# Minibinder design against a Bacillota DNA-binding helix-turn-helix protein

The target is a DNA-binding helix-turn-helix protein from Bacillota, possibly a single domain of it.

Target sequence: MTQMQIGSVIRKYRKECGLTQEEMAKRLGVTTPAVNKWENGNTNPDIELLAPIARLLHISLDTLLSFQEKLTDMEIETLIRQMGDKLEKEGFEKTYEWAVQITKKYQNCNMLIWQIAVMLDAGRITGACGNPEQYDEQINAWYEMVLQDENEEIQYHAADSLFGFYLRKKNMWQQKNI

Starting binder: MWGAMEEIFLPPLRSEDEEIREIAAEALRRIEEETEDPVIRNIAYMFLYIYRVLSRKMRERRRRRRR

All structures and binding outcomes here are computed predictions, and none has been checked by experiment.

## Step 1: Glu6→Phe, Glu32→Arg

In the starting binder, Glu6 forms a salt bridge with target Arg168, and Glu32 forms one with target Arg81. Replacing both is predicted to be very damaging, and the starting design stays. No reliable binding arrangement emerges, probably because both charge pairs are gone and the new arginine faces a like charge.

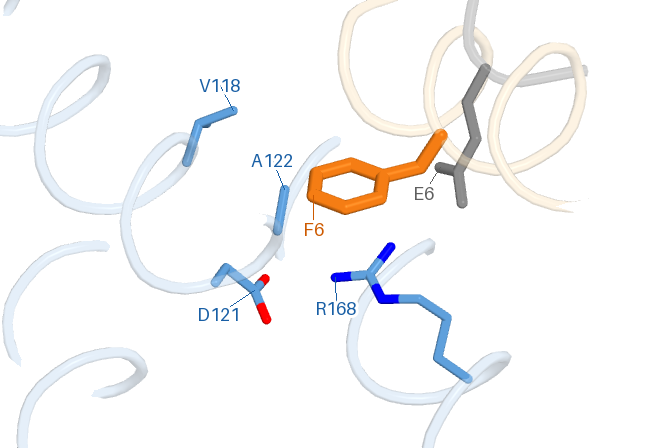
Glu6→Phe near target Val118, Asp121, Ala122 and Arg168, with the old side chain gray, the new one orange and target residues blue. Each close-up shows one of several predicted models, with close polar atoms joined by dashes; the text goes by what most predictions agree on, which may be fewer bonds.

## Step 2: Glu6→His, Ile50→Phe, Val53→Phe

Binder Glu6 pairs with target Arg168, while on helix 3, Ile50 rests against target Ala122, Ile125 and Thr126, and Val53 meets that same threonine. The variant is expected to be a much weaker binder and is dropped. Its placement is uncertain. Two aromatic rings may crowd this patch, and histidine is a poor substitute for the salt-bridging acid.

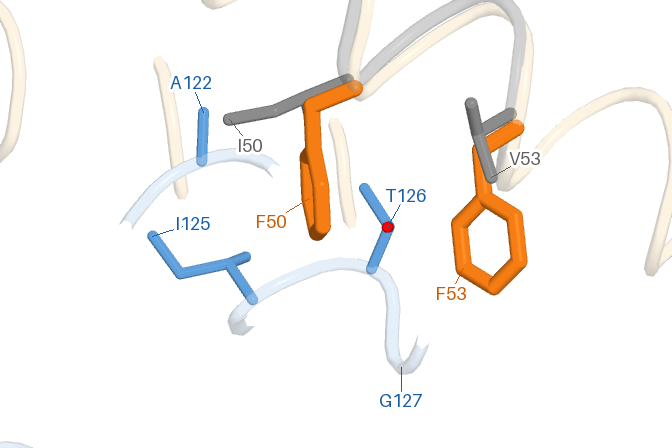
Ile50→Phe and Val53→Phe, overlaid on the earlier pose beside target Ala122, Ile125 and Thr126.

## Step 3: Gly3→Leu, Ile23→Ala, Ile50→Met

Gly3, in binder helix 1, makes a backbone hydrogen bond to target Asp160. Ile23 in helix 2 has no lasting target contact, and Ile50 lies on target Ala122, Ile125 and Thr126. The changes are predicted to be advantageous, giving a new best design so far.

Leu3 keeps the hydrogen bond and adds packing against target Asp160, Phe163 and Gly164. Met50 holds target Ala122 and Thr126, and binder Trp2 now reaches that alanine too. The surface buried by leucine is a plausible source of the gain, though its effect is not isolated.

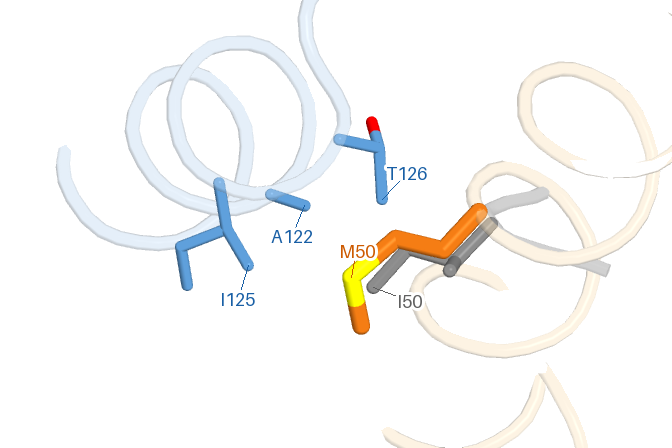
Ile50→Met beside target Ala122, Ile125 and Thr126.

## Step 4: Glu32→Arg, Asn42→Thr, Met50→Ala

Binder Glu32 pairs with target Arg81, and Met50 covers target Ala122 and Thr126. Asn42, on helix 3, sits against target Glu77 and Ile80 and hydrogen-bonds to Gln115. This set is predicted to be very harmful and is not kept. No dependable complex results. Charge reversal, a shorter polar side chain and lost nonpolar packing could each contribute.

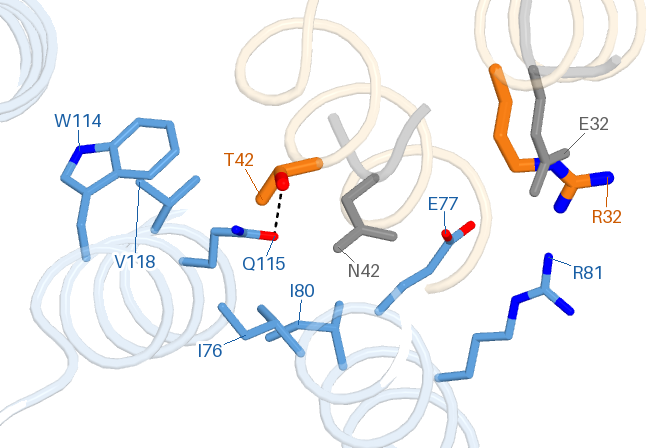
Asn42→Thr and Glu32→Arg with target Glu77, Ile80, Arg81 and Gln115.

## Step 5: Arg14→His, Asn42→Gln, Lys57→Tyr

Arg14 in binder helix 1 hydrogen-bonds to the backbone of target Ile125. Asn42 engages target Glu77, Ile80 and Gln115, and Lys57 in helix 3 touches target Gly127. A much weaker binder is expected, so the best design so far stands.

The binder shifts. His14 has no steady partner, Gln42 meets target Ile76 and Glu77 while still bonding to Gln115, and Tyr57 lies on target Ile125. Binder Met1 loses its bond to target Asp160, and Trp2 moves from target Val118 and Ala122 to Met111, Trp114 and Gln115. Losing the Arg14 anchor and lengthening residue 42 may push the helices out of register.

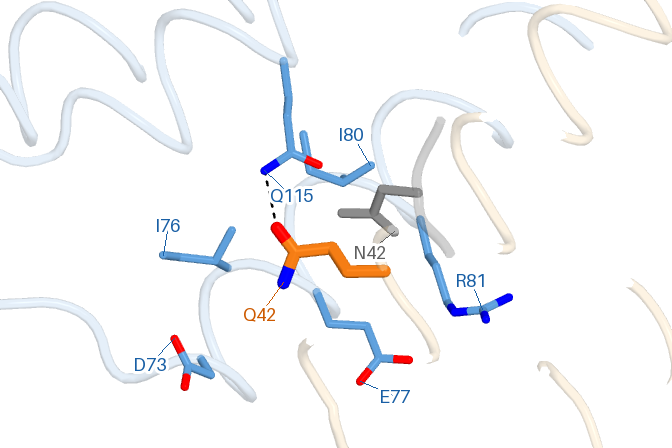
Asn42→Gln among target Ile76, Glu77, Ile80 and Gln115.

## Step 6: Met50→Tyr, Leu54→Asn

Both helix 3 residues touch target Thr126, and Met50 also meets target Ala122. The pair is predicted to be severely damaging and is discarded. Neither new side chain holds a target contact. The binder moves, with Trp2 leaving target Val118 and Ala122 for His157, and Met1 releasing target Asp160. A bulky ring and a small polar amide seem poorly suited to a patch that offers methyl groups for packing.

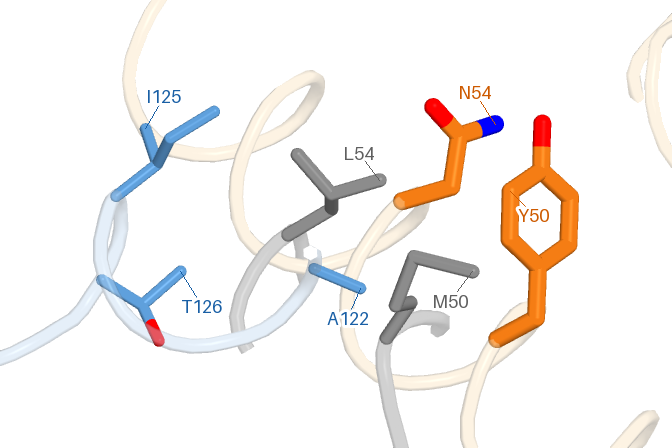
Met50→Tyr and Leu54→Asn beside target Ala122, Ile125 and Thr126.

## Step 7: Tyr49→Leu, Arg52→Met

In binder helix 3, Tyr49 spreads across target Leu87, Glu88, Met119, Ala122 and Gly123, and Arg52 forms a salt bridge with target Glu88. These changes are predicted to be very harmful, and neither is retained. Leu49 reaches only target Gly84 and Glu88, and Met52 just grazes the latter. Binder Arg14 also lets go of target Ile125, and Met46 of target Val118. Leucine probably cannot span the target helices as the ring does, and methionine offers no charge.

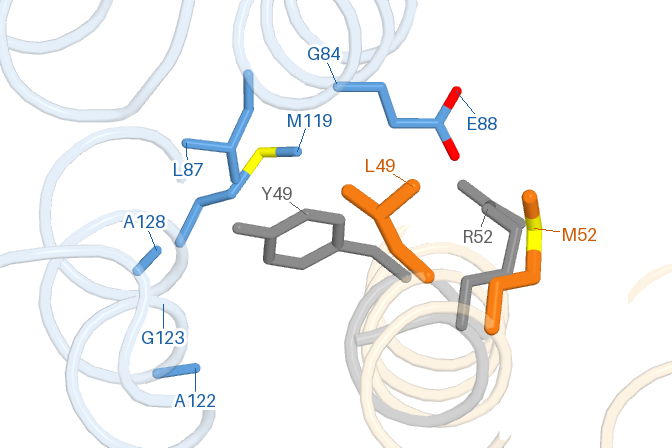
Tyr49→Leu and Arg52→Met with target Gly84, Leu87, Glu88 and Met119.

## Step 8: Leu3→Gly, Glu32→Arg, Val53→Gln

Binder Leu3 covers target Asp160, Phe163 and Gly164, Glu32 pairs with target Arg81, and Val53 touches target Thr126. The result is expected to be a weaker binder and is set aside.

Gly3 only brushes target Glu153, Arg32 hardly meets target Arg81, and Gln53 lies against target Ala122 and Thr126. Losing the leucine packing and the salt bridge likely explains the decline. Because this variant still docks, Glu32→Arg alone may not account for the larger losses in steps 1 and 4.

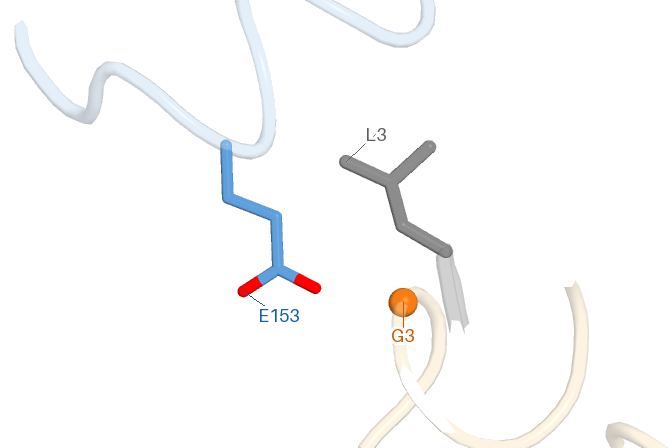
Leu3→Gly near target Glu153, with the old binder overlaid on the new pose.

## Step 9: Leu3→Met, Pro38→Leu, Arg52→Lys

Binder Leu3 sits on target Asp160, Phe163 and Gly164. In helix 3, Pro38 touches target Asp73 and Arg52 pairs with target Glu88. The changes are predicted to be tolerated, but bring no gain and are not adopted.

Met3 keeps the leucine's contacts except target Phe163, Leu38 adds target Met74, and Lys52 preserves the salt bridge, although binder Arg56 loses its own bridge to target Glu88. Largely conserved chemistry probably lets small gains and losses cancel.

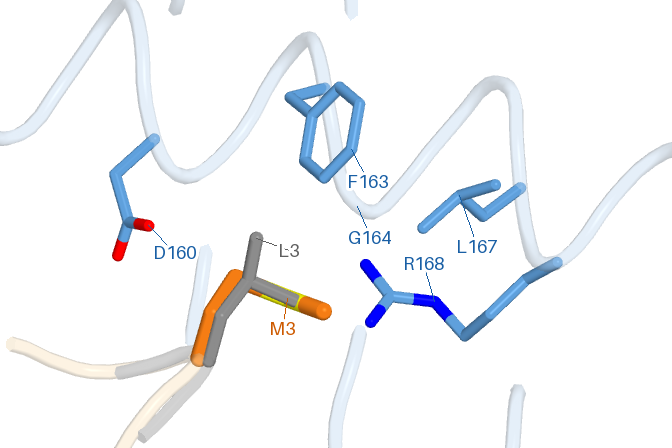
Leu3→Met with target Asp160, Phe163 and Gly164.

## Step 10: Arg14→Pro, Asn42→Glu, Leu54→Tyr

Binder Arg14 bonds to the backbone of target Ile125, Asn42 contacts target Glu77, Ile80 and Gln115, and Leu54 rests on target Thr126. Predicted to be highly damaging, the combination goes no further. It has no trustworthy bound structure. Proline may distort helix 1, glutamate would put a like charge beside target Glu77, and tyrosine may be too large.

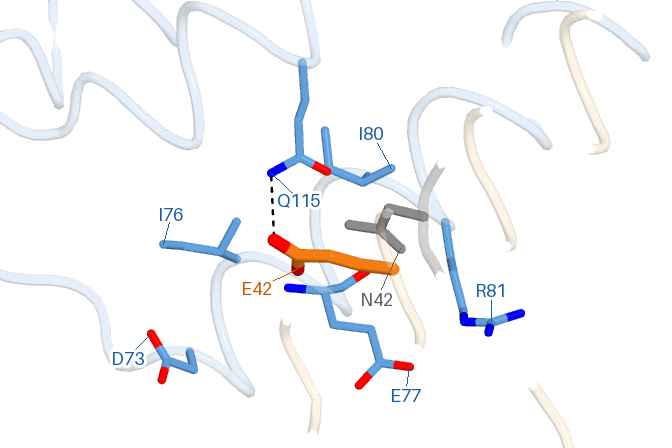
Asn42→Glu among target Glu77, Ile80, Arg81 and Gln115.

## Step 11: Leu28→Ile, Met58→Ala

Neither Leu28 in binder helix 2 nor Met58 in helix 3 touches the target consistently. Together the changes are predicted to be helpful, and both enter the best design so far. The new residues also stay off the target, so the contacts do not explain the gain.

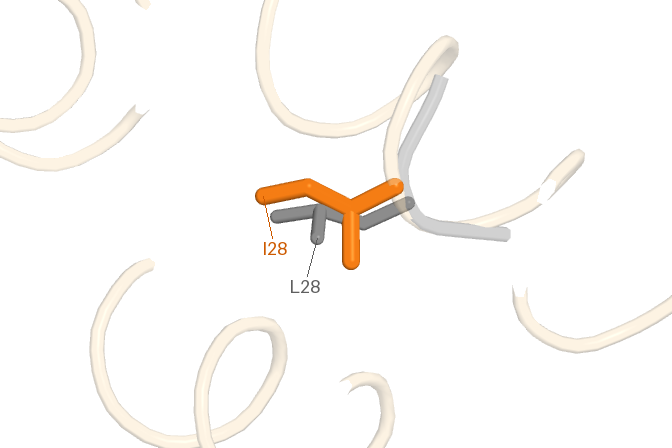
Leu28→Ile, with no target residue near enough to draw.

## Step 12: Leu10→Met, Arg41→Glu, Ile43→Arg

Leu10 in binder helix 1 meets target Ile125. In helix 3, Arg41 forms a salt bridge with target Glu77 while lying near target Arg81, and Ile43 leans on target Trp114. This variant is expected to be a far weaker binder and is rejected. It cannot be placed with confidence. Repulsion from target Glu77 may outweigh any attraction to Arg81, and a charge at binder position 43 may disturb nonpolar packing.

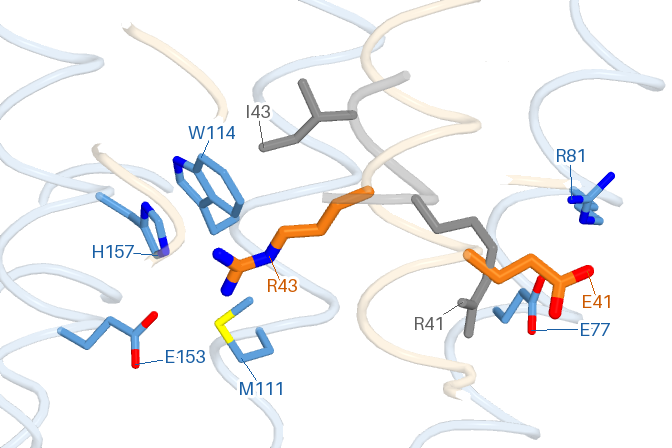
Arg41→Glu and Ile43→Arg with target Glu77, Arg81 and Trp114.

## Step 13: Glu19→Ala, Ile43→Val, Tyr45→Phe

Glu19 in binder helix 2 has no stable target partner, and Ile43 touches target Trp114. Tyr45 in helix 3 lies against target Ile80, Arg81, Gly84 and Met119, hydrogen-bonding to the Arg81 backbone. A stronger binder is expected, and all three changes are carried forward.

Phe45 keeps the ring's packing without the hydrogen bond, suggesting that the hydroxyl is dispensable. Val43 only skims target Trp114. Binder Met46 gains target Ile80, while Tyr49 loses target Glu88. The nonpolar core may settle more closely, but no single change can be credited.

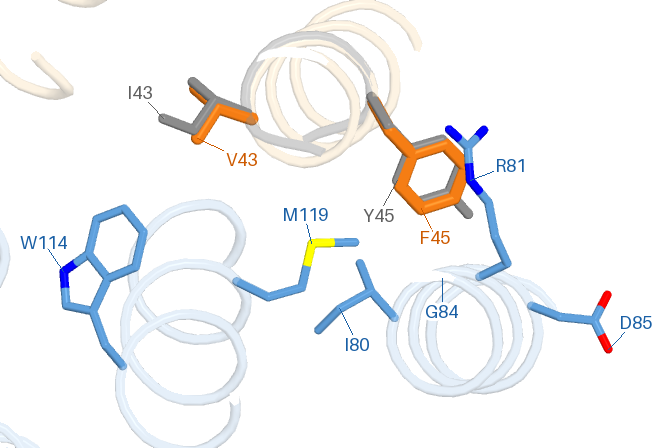
Tyr45→Phe and Ile43→Val with target Ile80, Arg81, Gly84, Trp114 and Met119.

## Step 14: Glu7→Gln, Ile20→Val

Glu7 in binder helix 1 and Ile20 in helix 2 make no persistent target contact. Changing them is predicted to be harmless but no improvement, so the best design so far stays. Their replacements do not engage the target either, which probably explains the even result.

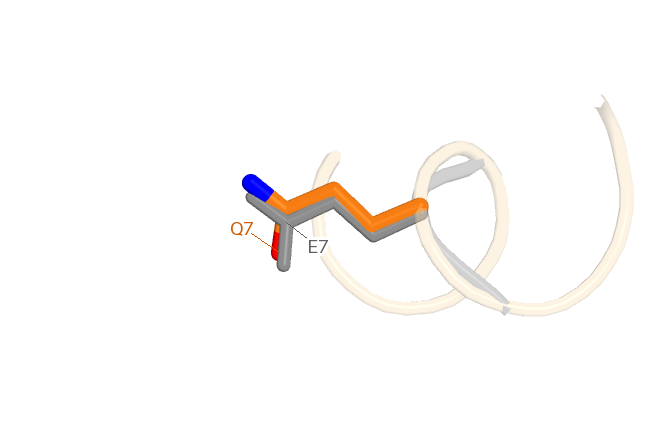
Glu7→Gln, with no target residue within drawing range.

## Step 15: Arg52→Lys, Leu54→Val, Lys57→Asn

Along binder helix 3, Arg52 pairs with target Glu88, Leu54 touches target Thr126, and Lys57 rests on target Gly127 and bonds to its backbone. The set is predicted to be very harmful and is left out. No convincing docked structure appears. Since Lys52 is tolerated in step 9, the shorter side chains at 54 and 57 are the likelier causes.

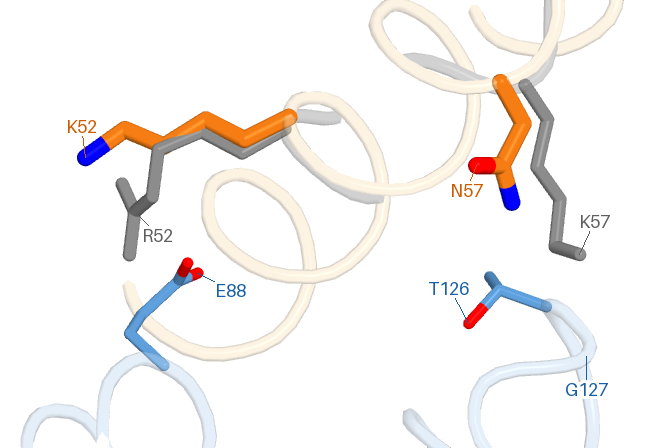
Lys57→Asn and Arg52→Lys, overlaid on the earlier pose beside target Glu88, Thr126 and Gly127.

## The final design and what the target favors

The best design overall comes from step 13 and is expected to be a much stronger binder than the start. It carries Gly3→Leu, Glu19→Ala, Ile23→Ala, Leu28→Ile, Ile43→Val, Tyr45→Phe, Ile50→Met and Met58→Ala.

Final binder: MWLAMEEIFLPPLRSEDEAIREAAAEAIRRIEEETEDPVIRNVAFMFLYMYRVLSRKARERRRRRRR

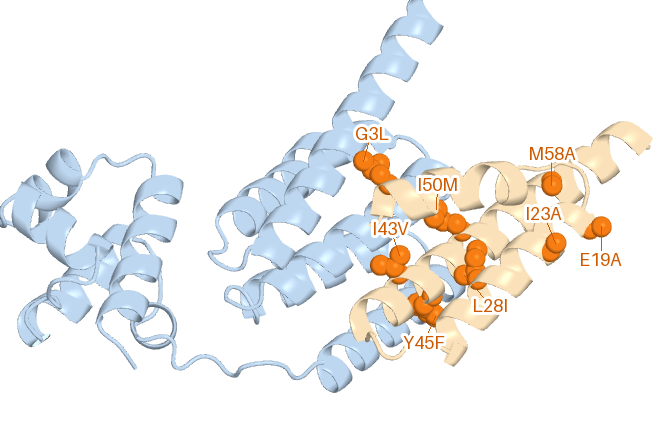
The final complex, with the target pale blue, the binder pale orange and side chains that differ from the start as orange spheres.

The predictions favor a largely nonpolar face on binder helix 3. Aromatic rings at 45 and 49, together with Met46, cover the area around target Ile80 and Met119, and Val39 meets target Met111 and Trp114. Medium-sized, non-aromatic side chains (Met50, Val53 and Leu54) suit the patch around target Thr126. At the binder's N-terminus, the backbone bonds to target Asp160, Trp2 covers target Val118 and Ala122, and leucine or methionine fits position 3.

Around this core, the favored designs match charges: binder Glu6 with target Arg168, Glu32 with target Arg81, Arg41 with target Glu77, and a positive residue at 52 with target Glu88. They also keep hydrogen bonds from binder Arg14, Asn42 and Lys57 to target Ile125, Gln115 and Gly127, respectively.

Every step combines changes, so cautions about single positions are inferences. On the binder, the predictions argue against removing or reversing the paired charges, replacing those three hydrogen-bonding residues, shrinking Tyr49, Met50 or Leu54, and placing aromatic rings at 50, 53 or 54.